Side-chain substitutions in a nanobody modelled against HbO

The starting design is a 113-residue nanobody set against the hemoglobin-like protein HbO from Photobacterium aphoticum. All structures and binding changes here are computed predictions, and none comes from a laboratory measurement.

Target sequence: MQPDFSDISSVIHRDIPAFAPGEQLLQEMGGEQGIATLVEGFYHAMDTLPEAQKIRLLYDEDLTDAKAKLAMFLQAWMAGQTPSSTHTPPEDWTHLTFGMAEKQAWLACMQKALDVQGLDSLFVRYLMVQFTLLAETCRNQP

Starting nanobody: EVQLVESGGGVVQPGGSLRLSCVASRIGYTIQGMAWYRQTPGNQRDWLATIIYFGFTKYADSVKGRFTVSRDNAKNTVYLQMNSLRPEDTALYYCRDMLYGYWGQGTLVTVSS

Folding the sequences together gives this model.
Amino acid sequence: MQPDFSDISSVIHRDIPAFAPGEQLLQEMGGEQGIATLVEGFYHAMDTLPEAQKIRLLYDEDLTDAKAKLAMFLQAWMAGQTPSSTHTPPEDWTHLTFGMAEKQAWLACMQKALDVQGLDSLFVRYLMVQFTLLAETCRNQP
Amino acid sequence: EVQLVESGGGVVQPGGSLRLSCVASRIGYTIQGMAWYRQTPGNQRDWLATIIYFGFTKYADSVKGRFTVSRDNAKNTVYLQMNSLRPEDTALYYCRDMLYGYWGQGTLVTVSS
Repeated sequence: MQPDFSDISSVIHRDIPAFAPGEQLLQEMGGEQGIATLVEGFYHAMDTLPEAQKIRLLYDEDLTDAKAKLAMFLQAWMAGQTPSSTHTPPEDWTHLTFGMAEKQAWLACMQKALDVQGLDSLFVRYLMVQFTLLAETCRNQP
Repeated sequence: EVQLVESGGGVVQPGGSLRLSCVASRIGYTIQGMAWYRQTPGNQRDWLATIIYFGFTKYADSVKGRFTVSRDNAKNTVYLQMNSLRPEDTALYYCRDMLYGYWGQGTLVTVSS
């Protein structure tokens, strides 16, 4: 299924921040502790946002493994490293139904989690662009 | 405006290989995500493959296992390695920037039958 860029192109035109993975980006996130906070907030949002009810069903009731996988991916990526042997942390989702509604719910959870951390607003925009590209790459349904 | 330039097209026999390149020319612009498409006369552009900054890739079923997309961040370049080429792969090949939606001008691939 071909990519849909519409949710990026209308925003990105003005302000692509000059961030790149590496130690500075990891510091902007607040290191491993900042990443852990993001991961906890993301899955908390998934349990609480009405639009996330469907994507929550793609996960086990116990989120321990999912949290660990996302944290490890984010730590490697933000430090500028190649994430472990998997190249796609939502790989477990690509063989499940992940359409536009699931993509938007996933991004809403991420946005909510980032909003409560008090990070620089340009950095949050950079992260949301990256997460939007990731989620669109994983989308397999209209 | 970002200018995307594809190169590497040419004429090849069935079973052959080609590597296409897509380079972004805007100073200060780093490719965040790029997709490859192809088009035959009278048809819509068909999506082939996508790569994003940290290396995630996705492929259309018609090319999976034969085509590989990769990137060289230092050269701000994305590649499409095309193997086991078939006459039906004959097309104009485009790259498209996922952030801005810009298209390149295309590079022609002809697989002789």

Residues are numbered sequentially along each chain, without an antibody numbering scheme. The nanobody's CDR2 loop lays I52, F54 and F56 on a hydrophobic patch formed by target F73, W77, L133 and L134, while its Y53 meets target P21 and its K58 hydrogen-bonds to the backbone of target T137 and R139. In CDR1, Q32 hydrogen-bonds to target Q130. Framework W47 and the CDR3 residues R96, M98, L99 and Y100 lie along the target's N-terminal stretch, from M1 to H13.

Each trial makes substitutions in the nanobody and is compared with the parent, the best design so far.

In trial 1, variant M98->L is predicted to be affinity-enhancing and becomes the parent. This CDR3 leucine rests on target F5 and L133 just as methionine did, while nanobody W47 loses touch with target M1. The contacts do not explain the gain, though a less flexible side chain may suit this nonpolar spot.

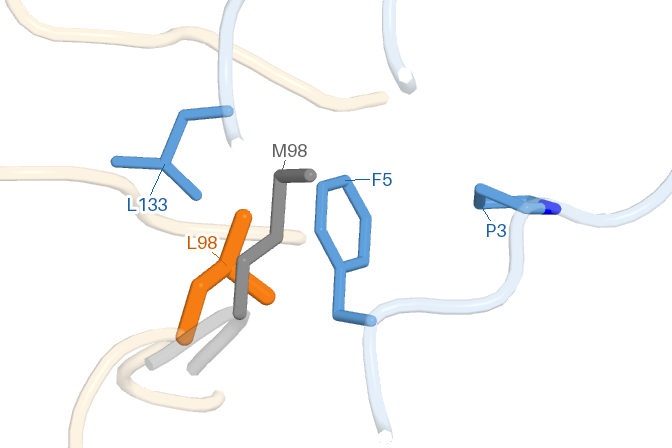
M98->L beside target P3, F5 and L133, with the old side chain gray, the new one orange and target residues blue. The close-ups each come from a single predicted structure, whose polar contacts are dashed; the text follows the consensus of the predictions, so the two can differ.

Trial 2 combines K58->Y and Y100->W, and the predicted result is a large setback. In the parent, K58 lies against target T137 and bonds to the backbone of R139, and Y100 touches target I12. With both enlarged, the model cannot place the nanobody reliably, so neither substitution can be singled out.

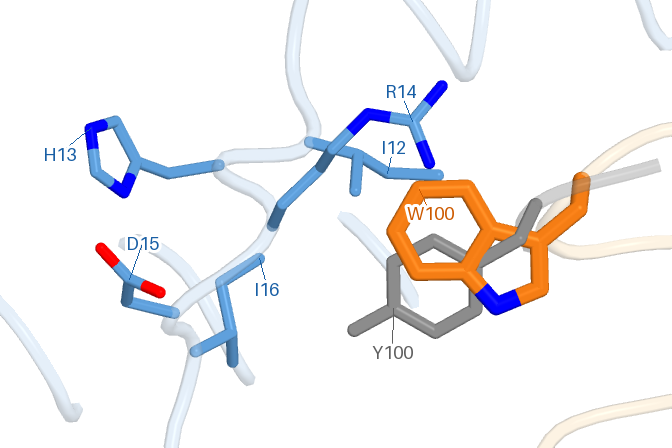
Y100->W beside target residues I12 through I16.

When Y53->K and F56->Y are applied in trial 3, binding should weaken sharply. Nanobody Y53 had leaned on target P21, and F56 on target F73, T88 and L134. The pair brings a charge and a hydroxyl to largely nonpolar contacts, but no dependable complex emerges to show which matters.

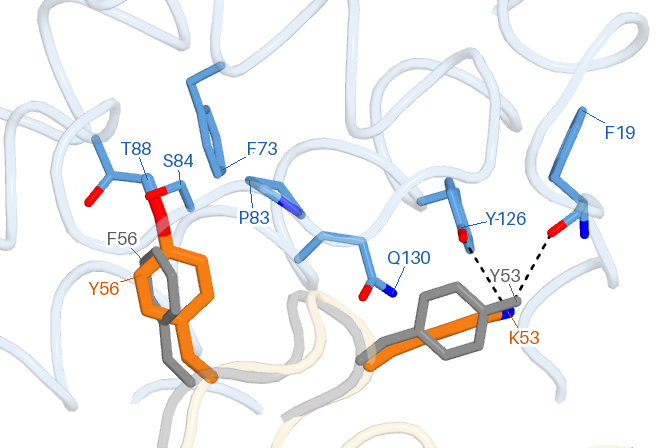
F56->Y and Y53->K near target F19, F73, T88 and Y126.

With F54->W and L99->V in trial 4, the modelled interaction is reinforced, and both pass into the parent. Tryptophan keeps the phenylalanine's contacts with target F73, W77, Q130 and L134 and also reaches F131. Valine trades target I12, I16 and V129 for I8, while neighbouring nanobody Y100 gains contact with target D15 and a hydrogen bond to the I16 backbone. Either fuller coverage of the hydrophobic patch or a resettled CDR3 could be responsible.

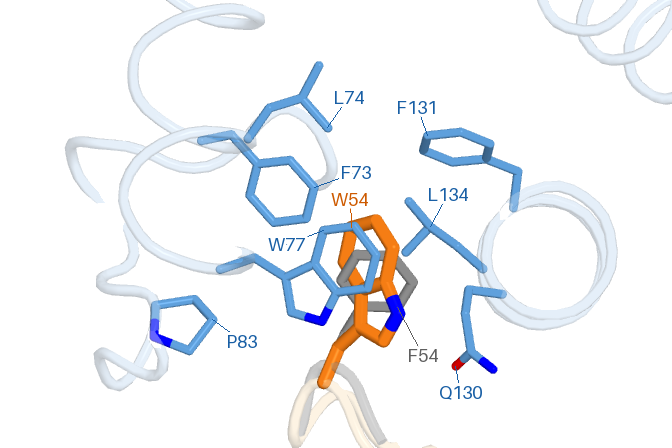
F54->W among target F73, W77, Q130, F131 and L134.

According to the structural model, Y53->L with W54->M increases binding in trial 5, and this pair is also carried forward. Leucine leaves target P21 and only grazes Y126 and Q130. Methionine reaches the same target residues as tryptophan, including F131. The patch therefore seems not to require a ring at position 54, and a flexible nonpolar chain may fit it comfortably, although the gain belongs to the pair.

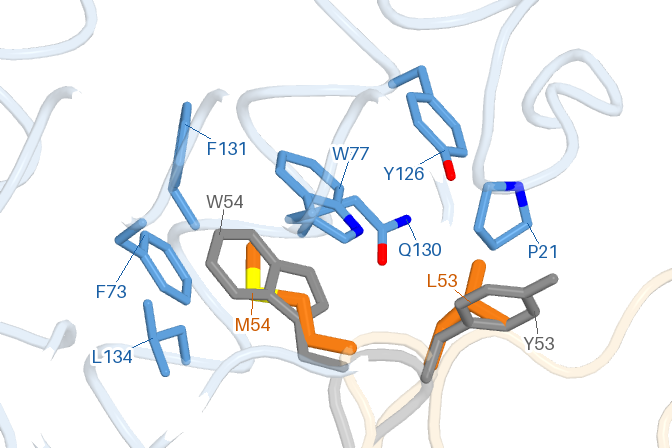
W54->M and Y53->L near target P21, F73, W77, Y126 and F131.

The variant in trial 6, Q32->Y with K58->Y, is predicted to be strongly affinity-lowering. Tyrosine 32 gives up the hydrogen bond to target Q130, instead bonding to the backbone of I16 and P17 and pressing on I16, Y126 and V129. Tyrosine 58 stays on target T137 but loses the bond to R139. The added contacts apparently fail to make up for the original polar ones.

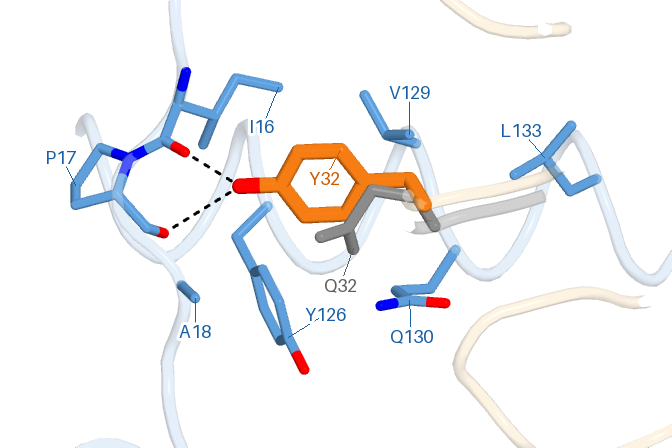
Q32->Y among target I16, P17, Y126, V129 and Q130.

For K58->N and Y100->A in trial 7, the prediction is a neutral change, so the parent stays. Asparagine bonds to the backbone of target T137 in place of R139. Alanine loses the tyrosine's bond to the backbone of target R14 and makes no lasting contact. Unless the effects cancel, neither the charge at 58 nor the ring at 100 is essential.

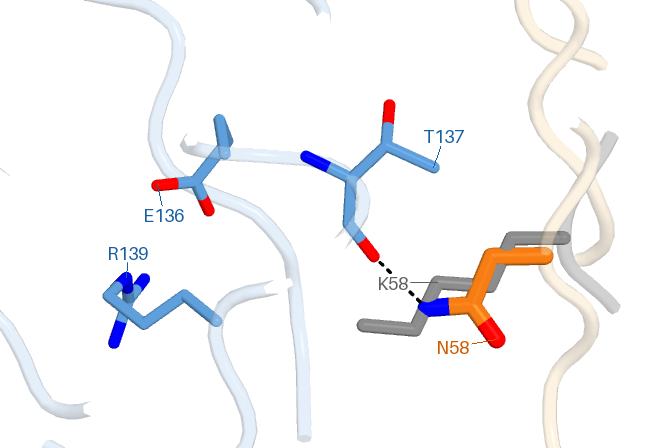
K58->N beside target E136, T137 and R139.

When I52->T is applied in trial 8, the hold on the target should weaken greatly. Isoleucine spans target L133 and L134, whereas threonine reaches only L133. Since this substitution stands alone, the loss can be assigned to position 52. A shorter side chain with a hydroxyl probably covers these leucines poorly.

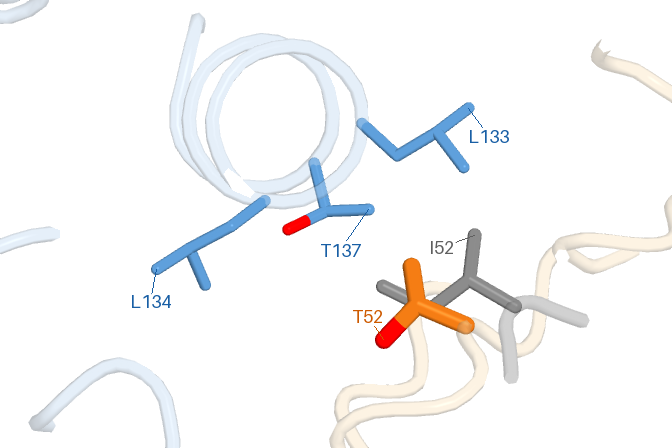
I52->T beside target L133, L134 and T137.

Trial 9 introduces Q32->Y and M54->W, and the modelled interaction is severely undermined. Tyrosine again loses the bond to target Q130, lying against I16, Y126 and Q130 and bonding to the P17 backbone. Tryptophan retains methionine's contacts and adds its own bond to Q130, while nanobody L98 slips off target L133. Because W54 served in an earlier parent and Y32 also featured in trial 6, the tyrosine is the likelier cause.

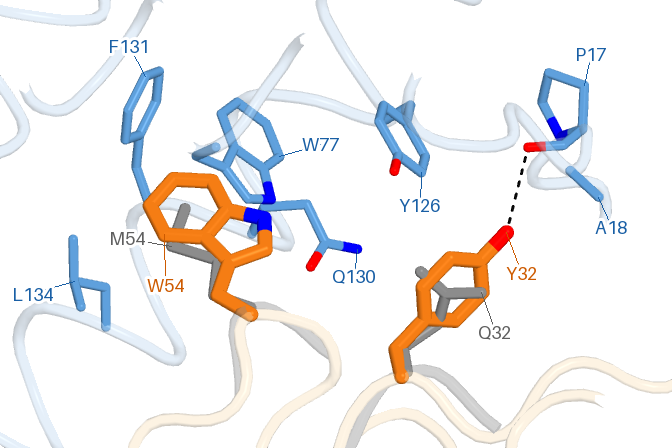
M54->W and Q32->Y near target P17, W77, Y126, Q130 and F131.

In the model, K58->N with L98->Y decreases binding in trial 10. Asparagine again exchanges the backbone bond to target R139 for one to T137. Tyrosine keeps target F5 but moves from L133 toward P3, and nanobody V99 loses target I8. As N58 was tolerated in trial 7, suspicion falls on the ring at 98.

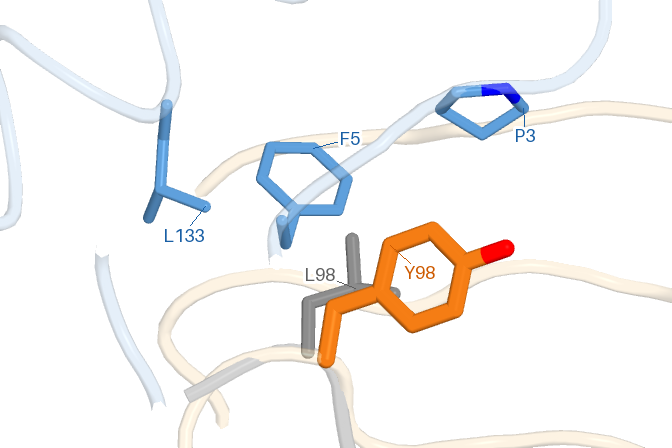
L98->Y beside target P3, F5 and L133.

Trial 11's variant, L98->Y with Y100->H, is expected to be affinity-lowering. Tyrosine 98 again swaps target L133 for P3, and histidine merely brushes target D15 and I16, without the bond to R14. Even alanine was tolerated at 100, which points once more to position 98.

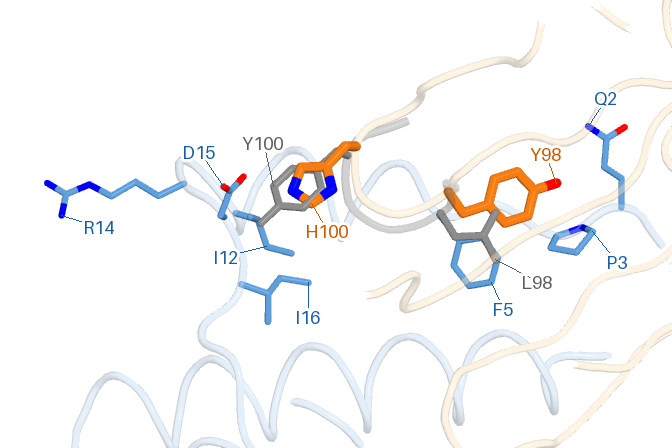
L98->Y and Y100->H along target P3, F5 and I12 through I16.

In trial 12, L53->H and F56->Y amount to a neutral change in the prediction, and neither is kept. Histidine restores contact with target P21. Tyrosine keeps target F73, T88 and L134, adds P83, S84 and P89, and bonds to the H87 backbone. More contacts thus need not mean a better design. The tolerance of Y56 also suggests that K53 was the trouble in trial 3, though the parent differed.

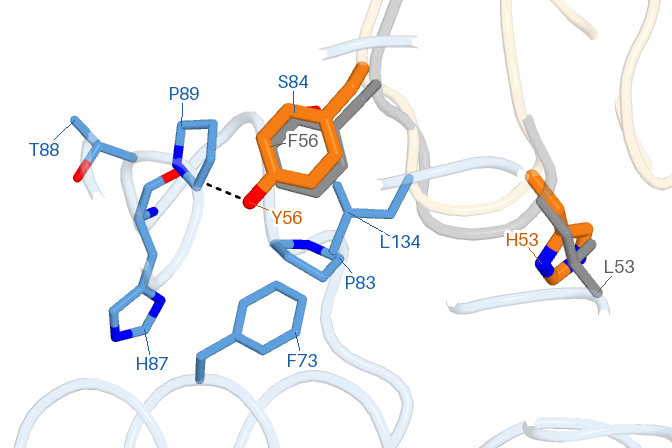
F56->Y and L53->H, with target F73, P83, H87, T88 and L134.

When Q32->N and L98->V are applied in trial 13, binding should strengthen, and the variant becomes the parent. The shorter amide preserves the hydrogen bond to target Q130. Valine 98 keeps target F5 and releases L133, which nanobody V99 takes up, while Y100 settles against target I16. The smaller side chains may let the loops sit more snugly, but their contributions cannot be separated.

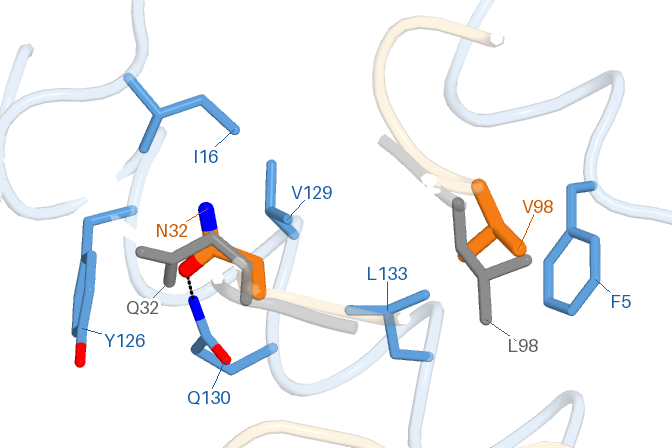
Q32->N and L98->V near target F5, Q130 and L133.

With G33->K in trial 14, the predicted interaction is badly undermined. This CDR1 glycine sits just within reach of target L133, and the lysine variant yields no trustworthy binding arrangement. There is probably no room for a long, charged side chain beside that leucine.

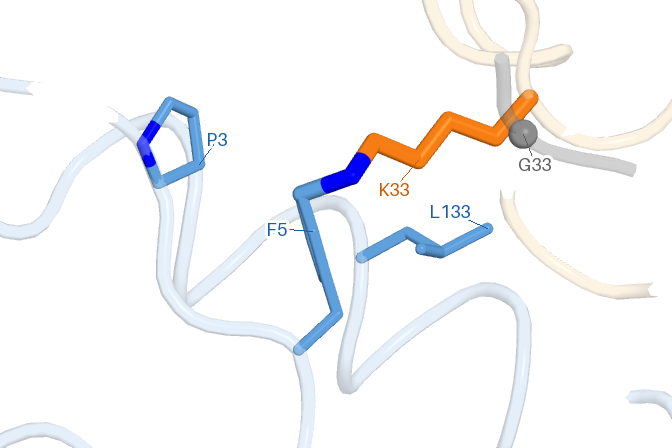
G33->K near target P3, F5 and L133.

According to the model, K58->S with V98->Y greatly decreases binding in trial 15. Serine makes no stable contact, giving up both target T137 and R139. Tyrosine touches target L133 as well as F5, so losing L133 cannot be the general explanation for its poor showing. Its bulk may be unfavorable, here perhaps compounded by the missing backbone bond at 58.

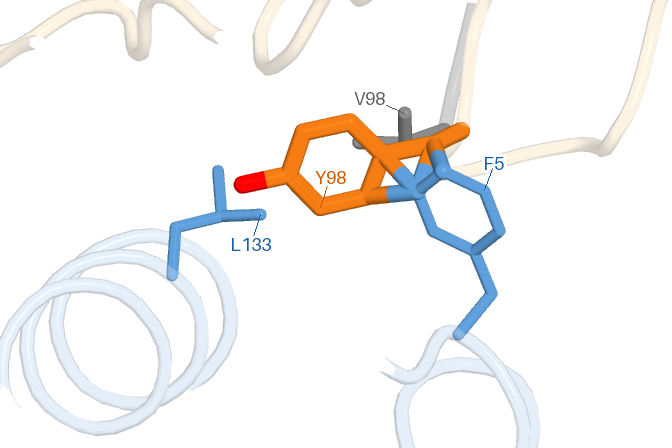
V98->Y beside target F5 and L133.

In trial 16, variant N32->E is predicted to be affinity-lowering. Glutamate still bonds to target Q130 and also lies against Y126, but nanobody Y100 loses its contact with target D15 and its bond to the I16 backbone. The Q130 bond alone is evidently not enough. Since similarly sized glutamine was acceptable, the negative charge is the likely liability.

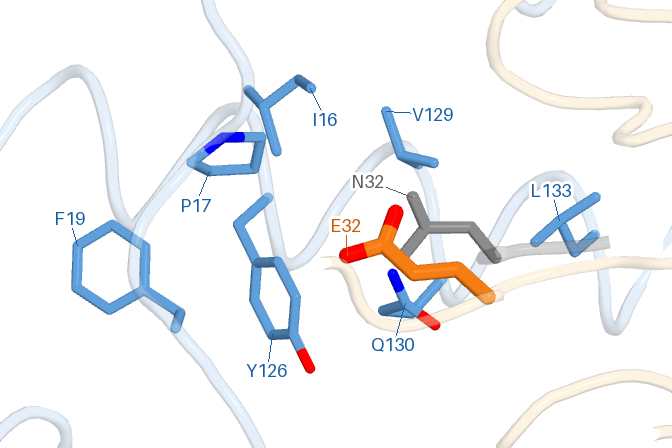
N32->E near target I16, Y126, V129 and Q130.

For I52->W in trial 17, the computed outcome is a large setback. The nanobody shifts position, and tryptophan lands among target M29, G30, Q33, G34, T37, Q117 and L119, away from L133 and L134. Nanobody M54 loses target Q130, F131 and L134. The ring appears too large for the isoleucine's place. Together with trial 8, this suggests that position 52 needs both the size and the nonpolar character of isoleucine.

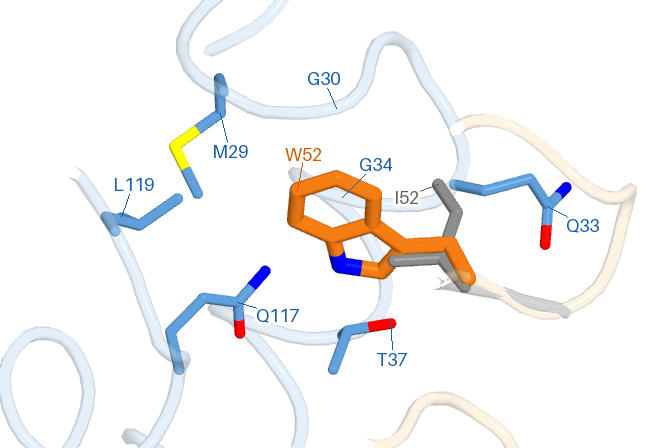
I52->W with target M29, Q33, T37, Q117 and L119, the old nanobody laid onto the new pose.

The best design overall comes from trial 13 and carries Q32->N, Y53->L, F54->M, M98->V and L99->V relative to the start. It is predicted to bind far better than the starting design, with a confidently modelled interface that also includes a salt bridge from nanobody R26 to target D15.

Final nanobody: EVQLVESGGGVVQPGGSLRLSCVASRIGYTINGMAWYRQTPGNQRDWLATIILMGFTKYADSVKGRFTVSRDNAKNTVYLQMNSLRPEDTALYYCRDVVYGYWGQGTLVTVSS

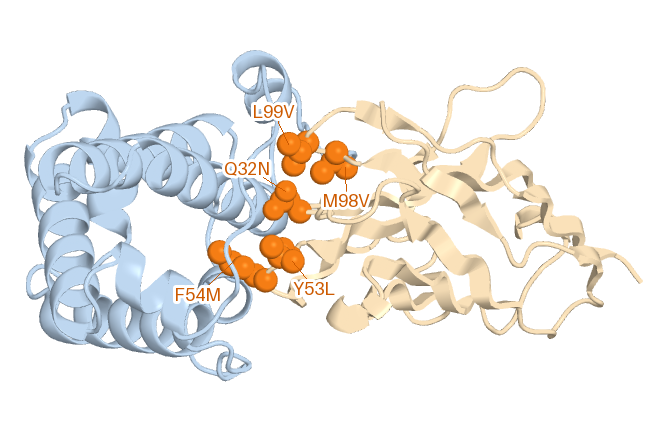
The whole final complex, with the target pale blue, the nanobody pale orange and side chains that differ from the start as orange spheres.

The predictions favor a nonpolar CDR2 surface over target F73, W77, F131, L133 and L134: isoleucine at nanobody position 52, methionine or a large hydrophobic ring at 54, and phenylalanine or tyrosine at 56. In CDR3 they favor compact aliphatic residues at 98 and 99, facing target F5, I8 and L133. Around this core, they favor a neutral amide at 32 to bond with target Q130, glycine at 33, and lysine or asparagine at 58 to bond with the target backbone at R139 or T137. Positions 53 and 100 appear more forgiving.

The clearest things to avoid, each tested alone, are threonine or tryptophan at nanobody position 52, lysine at 33 and glutamate at 32. Tyrosine at 32, 58 or 98 is predicted to weaken binding in every combination tried, although it is never tested alone, and lysine at 53, serine at 58 and tryptophan at 100 each appear only in a poorly scoring pair.